Reshaping a minibinder against a DUF86 protein

The surface this binder covers is made of helices and a connecting loop on a DUF86 domain-containing protein from Ignavibacterium. It mixes hydrophobic side chains with charged ones, and the 78-residue helical minibinder meets it mainly with its third helix. All structures and binding outcomes here are computed predictions, not laboratory measurements.

Target sequence: MHDKEVLEKHLNALYLNLKNLEKHKGISESDLRNNIDLLWILERGIYLSLQNIFDTFVHYIVSYLNDEWESYADIAEVLFRNNIIDQEKKQLLIQMAGFRNRLSHDYLGLDNKVLIEIVNNRLDDFYYFAKIISNLIDENDH

Starting binder sequence: SLKEEYLEIAEEFLEDMEEEFEELGEDNEEVREYLEAFRSTIARLRAAPEDDEEEAEELFYKADYLEFLFSAALWLSQ

Co-folded model of the target and the binder:
């Protein structure tokens, strides 16, 4: 019972971060060069959204699946073998895990193209996994 | 030494990157280019003077940043 409340708390935080990122769709390199505060907000929002997705799936795996994992990439394999995601989405989550593992607060500021690509074109990857978490909460409402 | 510590870390990065490249990135030119640049940067680090800590640090941070770009390309590039 308490585990559902934890999942809901993580999901609500994730949606809040994604809505904040979504406000900035359409940014350009000049927008970021003229506003260092915006750069820092977007960097943190991306970092927190990735962290939240993986922390939430870890909590789910431990609490509901009683399965083992060692790395964020293992999370994708566990979800796949439990029929929660398909092969395509397993590979996507592995790619996002690799990015998360190497992410530093400083690196997105050094190459604005990565940040711009995520905000402008890849938020749907985050929303997909947010919806997976939402469905897991509804399906395990027991 | 500082150089030896940086090389130990960078070679672990390379081992992981080679594995990920084989699994996910072989058809991706941008990913391949970042891996090649990483390999070149490590070769320069191996060749750097033992007593030039500034050069070793600069080369290591370049390698570290290239690893980040590699991981970004795996997810975000075509």
């Amino acid at each position: 019972m308490h585990d559902k409340e934890v999942l809901e708390k993580h999901l609500n935080a994730l949606y809040l971060n994604l809505k904040n990122l979504e406000k900035h769709k359409g940014i350009s390199e000049s927008d970021l060069r003229n506003n260092i505060d915006l750069l820092w907000i977007l960097e943190r929002g991306i970092y927190l959204s990735l962290q939240n997705i993986f922390d939430t799936f870890v909590h789910y795996i431990v609490s509901y699946l009683n399965d083992e994992w060692e790395s964020y990439a293992d999370i994708a394999e566990v979800l796949f073998r439990n029929n929660i995601i398909d092969q395509e989405k397993k590979q996507l989550l592995i790619q996002m895990a690799g990015f998360r593992n190497r992410l530093s607060h400083d690196y997105l500021g050094l190459d604005n193209k990565v940040l711009i690509e995520i905000v402008n074109n890849r938020l749907d990857d985050f929303y997909y996994f947010a919806k997976i978490i939402s469905n897991l909460i509804d399906e395990n409402d027991h | 030494s500082l150089k030896e510590e940086y090389l130990e870390i960078a070679e672990e990065f390379l081992e992981d990157m080679e594995e990920e490249f084989e699994e996910l990135g072989e058809d991706n030119e941008e990913v391949r280019e970042y891996l090649e640049a990483f390999r070149s940067t490590i070769a320069r680090l191996r060749a750097a003077p033992e007593d030039d800590e500034e050069e070793a640090e600069e080369l290591f941070y370049k390698a570290d940043y290239l690893e980040f770009l590699f991981s970004a390309a795996l997810w975000l590039s075509q």

At the start, the binder's third helix rests D64, Y65 and F68 near the target's loop residue Y107. Further along, its A72, W75 and L76 lie against the target's helices, around F99 and I118. Binder residues E20, on the first helix, and E67 both form salt bridges with the target's R102.

The first design makes the change F68A, which is predicted to weaken binding greatly. The binder's phenylalanine lay against the target's F99, L103, Y107 and L108, and with alanine no reliable bound arrangement emerges. A methyl group probably leaves too much of this patch uncovered.

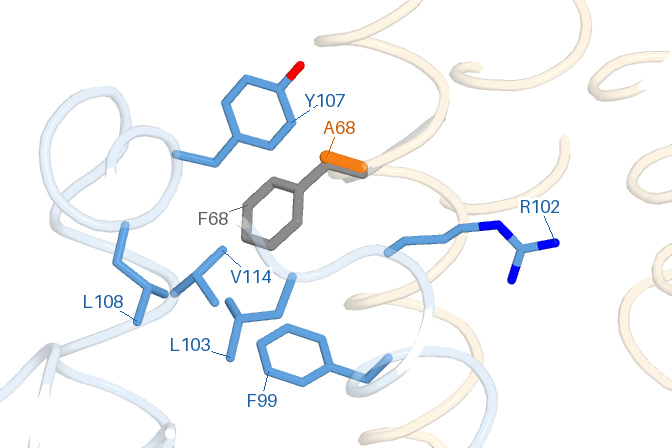
F68A laid onto the earlier pose near target F99, L103, Y107 and L108, with the old side chain gray, the new one orange and target residues blue. Dashes in these pictures mark polar contacts in a single prediction; the discussion ignores those that don't recur across predictions.

Combining E20R with D64S is predicted to be very harmful, and the binder's placement becomes uncertain. E20 paired with the target's R102, which arginine could repel, while D64 hydrogen-bonded to the target's Y107. Either change, or both, could be responsible.

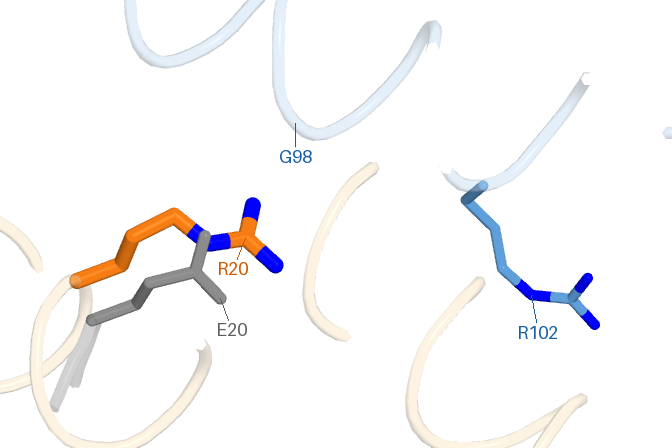
E20R beside target G98 and R102.

E20L, on its own, is predicted to be harmless, with no real gain either. Leucine gives up the salt bridge and only grazes the target's I94, and the binder's S71 loses contact with R102. That salt bridge therefore seems dispensable here, perhaps because E67 supplies another. The starting sequence remains the best design so far.

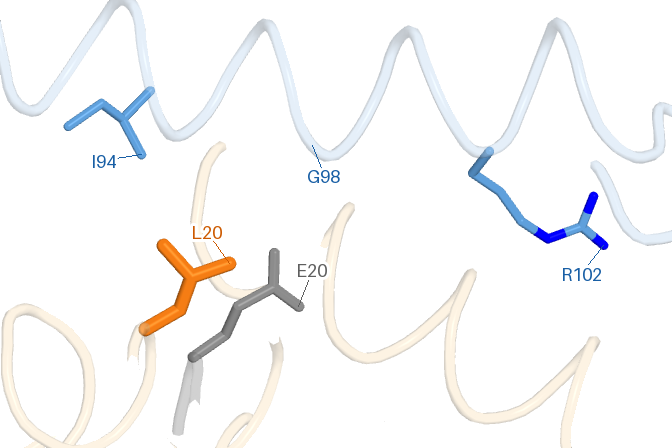
E20L near target I94, G98 and R102.

The next design pairs E67D with W75I, and predicted binding weakens sharply, leaving no dependable pose. Aspartate shortens the side chain that reached the target's R102. Isoleucine replaces a broad indole that touched the target's Q95, M96, F99, I118 and F126 and hydrogen-bonded to D125. Losing that ring looks costly, but the two effects cannot be separated.

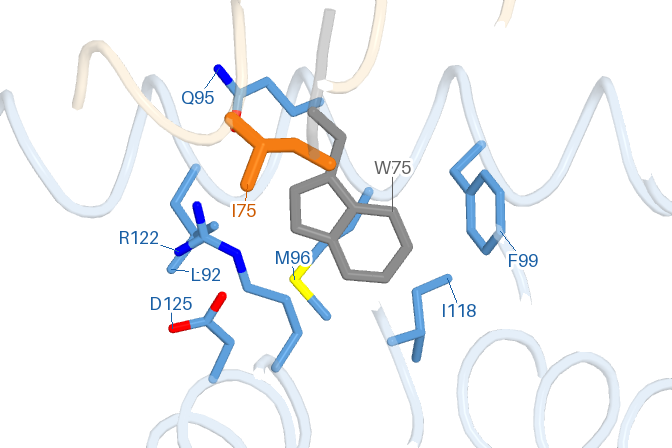
W75I among target Q95, M96, F99, I118 and D125.

With F68S, binding is predicted to be much weaker. Again the binder finds no convincing position. Serine, like alanine, is probably too short to reach the target surface that the ring covered, from F99 to L108.

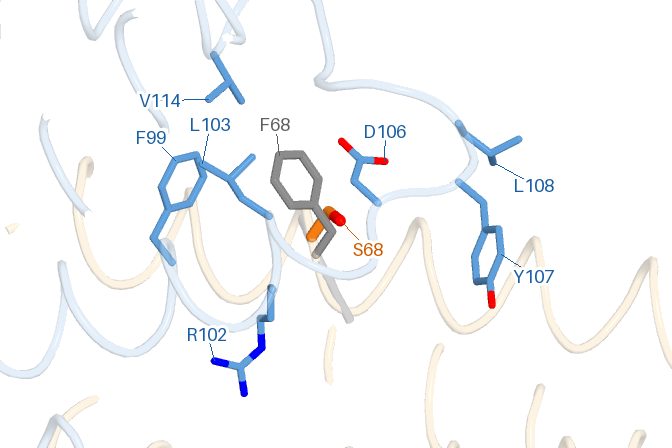
F68S facing target F99, L103, Y107 and L108.

L76F, near the end of the third helix, is predicted to strengthen binding. Phenylalanine keeps leucine's contacts with the target's E117, I118 and R122, including a backbone hydrogen bond to R122, and also reaches V114. The binder's Q78 now meets the target's Q95, although W75 loses its own backbone bond to R122. The larger ring plausibly covers more of this helix, and the design becomes the best so far.

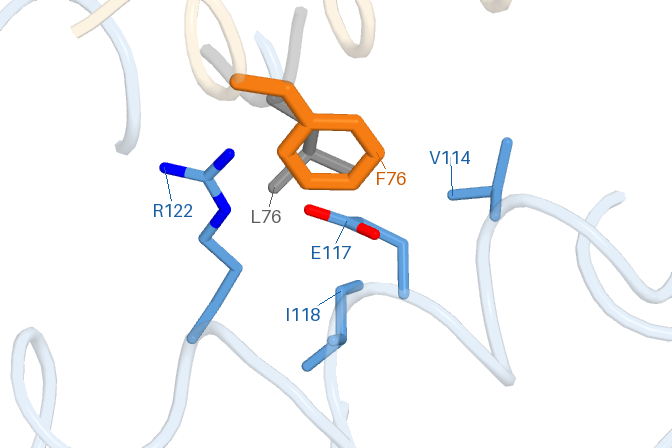
L76F against target V114, E117, I118 and R122.

Adding D16E and D64Y together is predicted to do severe harm, with no trustworthy pose remaining. The binder's D16 had no consistent target contact, whereas D64 hydrogen-bonded to the target's Y107. A bulky tyrosine might crowd that spot, but this pair cannot show which change matters.

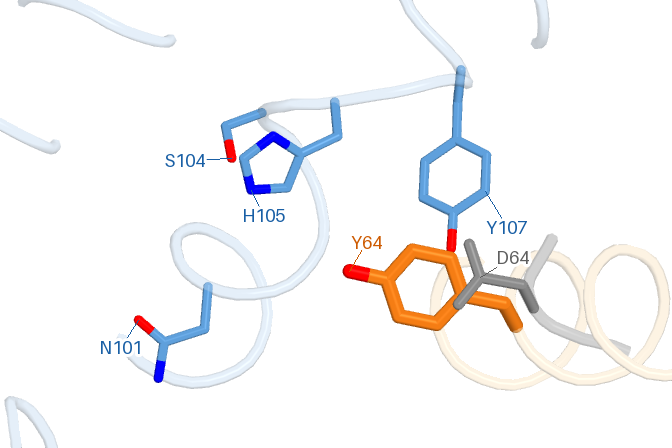
D64Y near target N101, S104, H105 and Y107.

The change Y61L, earlier on the third helix, greatly weakens predicted binding. Tyrosine only brushed the target's Y107, and leucine makes no lasting contact. The binder's Y65 also leaves the target's L110, while its L74 gains a backbone hydrogen bond to Q95. These small shifts do not explain so large an effect.

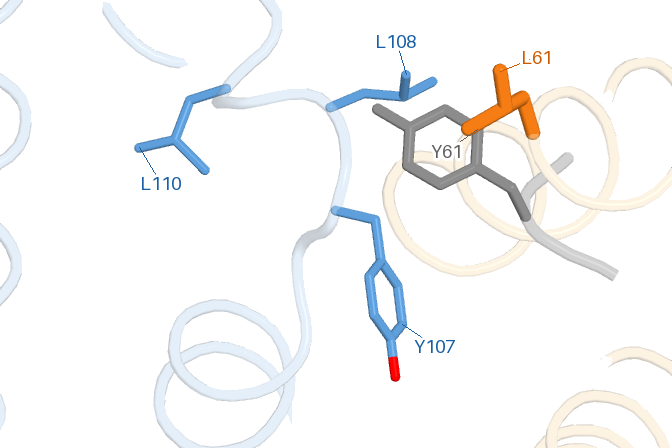
Y61L near target Y107, L108 and L110.

F68Y adds a single hydroxyl and is predicted to be very harmful. The ring still touches the target's F99 and V114, but exchanges R102, L103 and Y107 for D111. The binder's D64 loses its bond to Y107 and sits near the like-charged target D106, and Y65 comes away from Y107 and L110. The extra group apparently cannot be accommodated without disturbing the fit to the loop.

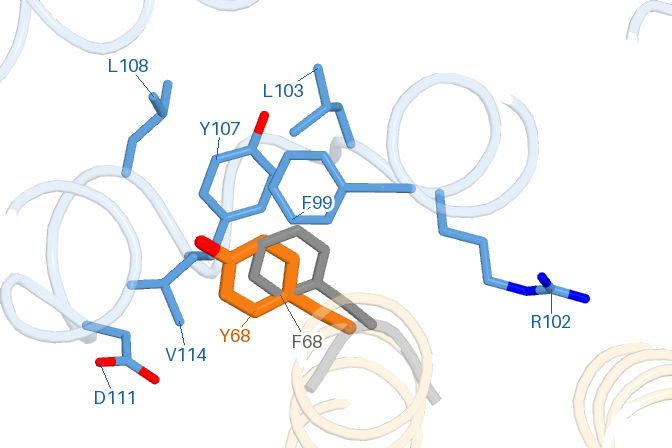
F68Y among target F99, L103, Y107, D111 and V114.

For S71H, the prediction is far weaker binding. The binder's small serine sat against the target's R102, and with histidine there is no well-defined complex. The space is probably too tight for a ring.

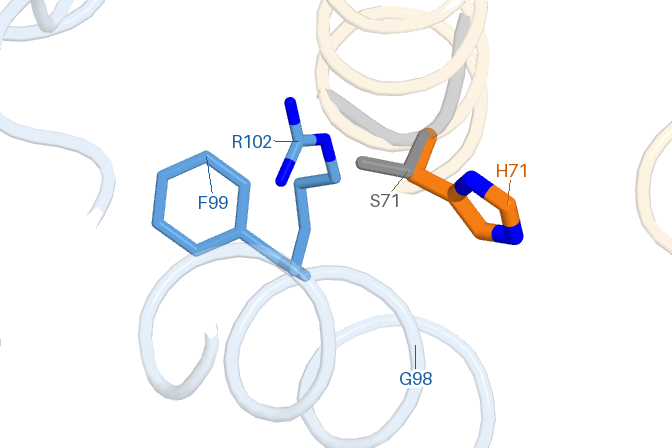
S71H beside target G98, F99 and R102.

F68V together with L74N is also predicted to weaken binding substantially. Valine trades the ring's broad contact for the target's D106 alone. Asparagine stays against the target's Q95, as leucine did, and adds a backbone hydrogen bond. New contacts form with the target's H105, Y107 and L108, but the binder's D64 and Y65 lose their hold on the loop. The cost cannot be divided between the changes from this design alone.

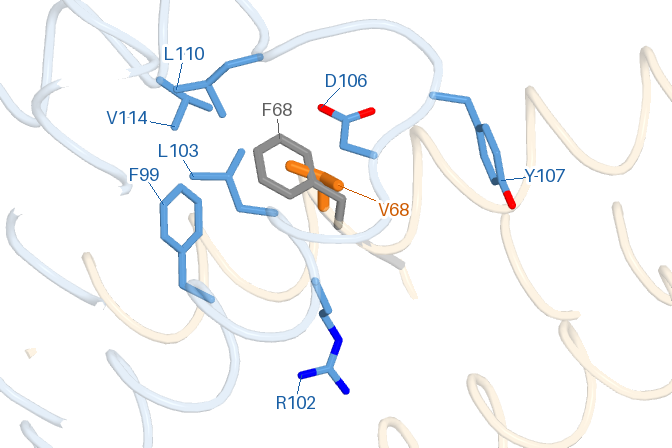
F68V near target F99, L103, D106 and Y107.

E20D is predicted to be strongly harmful, and the pose is no longer reliable. Aspartate keeps the charge that paired with the target's R102, on a shorter side chain. Since leucine was tolerated earlier, a lost salt bridge is an unconvincing explanation. Aspartate's poorer helix-forming tendency may matter, but the contacts leave the question open.

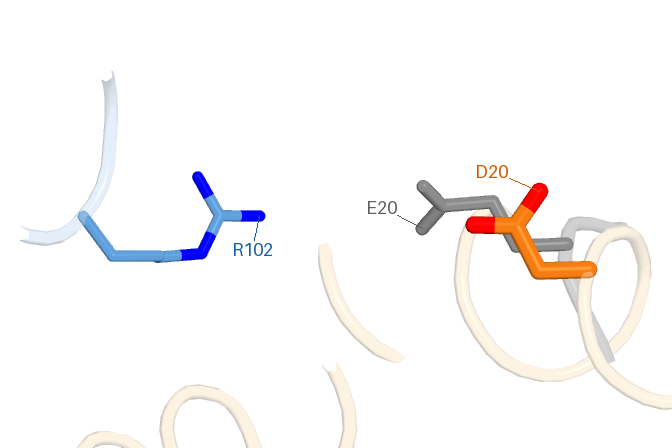
E20D opposite target R102.

Taken alone, F68V is predicted to make binding much weaker, so it needs no help from L74N to do so. Valine makes only glancing contact with the target's F99, R102 and L110. The binder's D64 and Y65 again lose their loop contacts, and gains at L69 and Q78 do not compensate. Hydrophobicity without reach seems insufficient. L76F is still the only change carried forward.

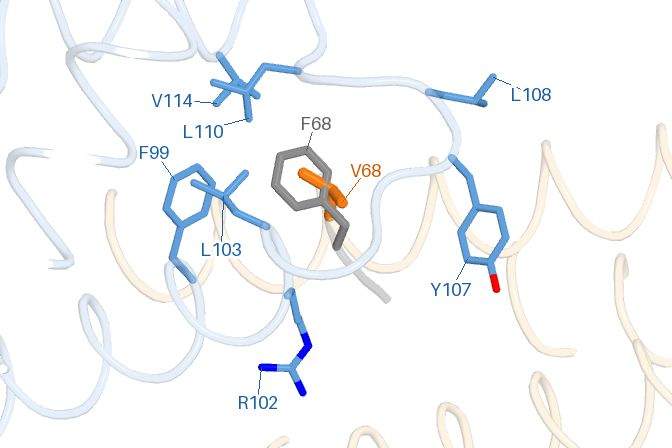
F68V facing target F99, R102, L103 and L110.

The next design combines E67A with F68Q and is predicted to strengthen binding. Alanine gives up the salt bridge but still touches the target's R102, which the binder's F13 now meets too. Glutamine replaces the ring's packing with hydrogen bonds to the target backbone at G109 and D111, and lies against L110. The binder's D64 and Y65 lose their old loop contacts, but Y65 finds D111 and F60 finds Y107. A long, flexible amide may satisfy the loop backbone in a way the other replacements cannot, though neither change is tested alone. Both join L76F in the best design so far.

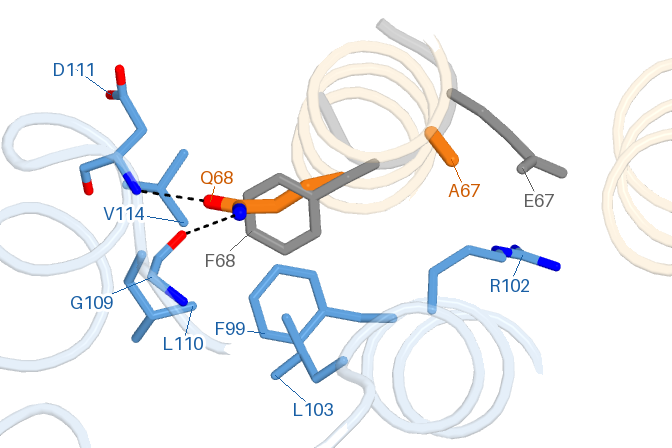
F68Q and E67A near target R102, G109, L110 and D111.

On this background, D64Y is predicted to be helpful. Aspartate was by now making only faint contact with the target's R102 and Y107. Tyrosine hydrogen-bonds to the backbone of R102 and rests on L108. The binder's Y61 moves onto L108 too and Q68 reaches F99, while F60 and Y61 leave Y107 and Y65 loses a hydrogen bond to D111. Earlier, D64Y came with D16E and removed a working hydrogen bond, and either difference could account for the contrast. This change is kept.

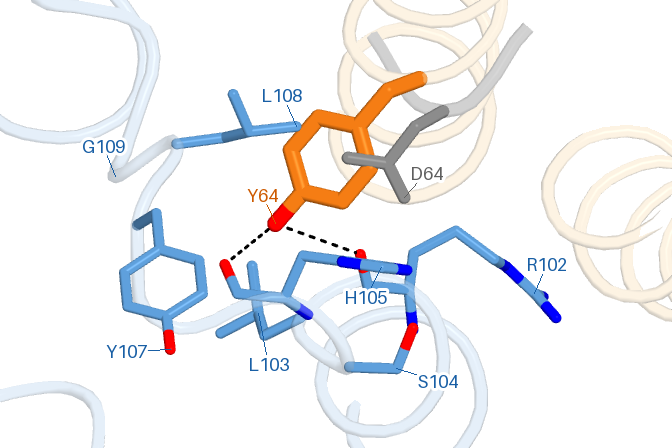
D64Y beside target R102, Y107 and L108.

F76L restores the original leucine and is predicted to weaken binding greatly. It still meets the target's E117, I118 and R122, but loses V114 and the backbone hydrogen bond. Farther away, the binder's Q68 leaves F99 and L103, and Y61 slips from L108 back to Y107. The phenylalanine may thus help to seat the whole helix, and it stays.

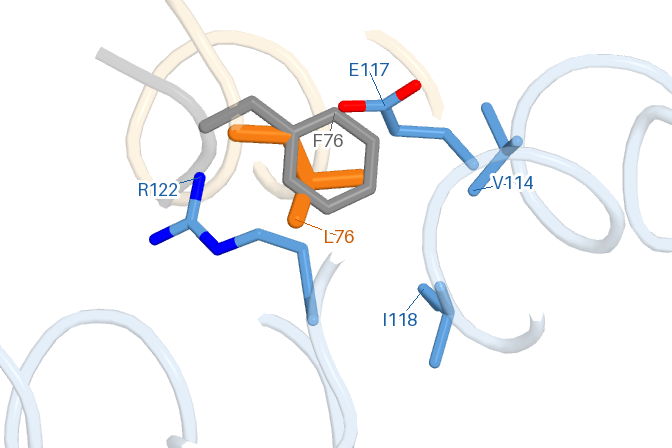
F76L against target V114, E117, I118 and R122.

The best design overall carries D64Y, E67A, F68Q and L76F. It is predicted to bind far better than the start, with a confidently modelled interface.

Final binder sequence: SLKEEYLEIAEEFLEDMEEEFEELGEDNEEVREYLEAFRSTIARLRAAPEDDEEEAEELFYKAYYLAQLFSAALWFSQ

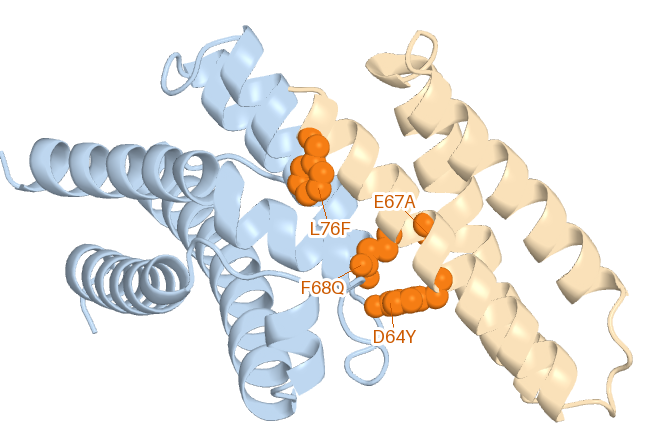
The final complex, with the target pale blue, the binder pale orange and the changed side chains as orange spheres.

The predictions favor a binder with large aromatic side chains against the target's helices. F76 covers the target's V114, I118 and R122 better than leucine does. W75 spans the target's M96, F99, I118 and F126 and bonds to D125, although it was never changed alone.

At the target's loop, they favor side chains long enough to pack and reach the backbone: glutamine at binder position 68, together with alanine at 67, and in that setting tyrosine at 64. Tyrosine is also preferred to leucine at 61. With E67 present, alanine, serine, valine and tyrosine at 68 all fare much worse than phenylalanine.

Around the target's R102, fit appears to matter more than the number of salt bridges. The predictions favor a small residue at binder position 71, where histidine is harmful, and glutamate at 20, where leucine is tolerated in the starting design but aspartate is best avoided.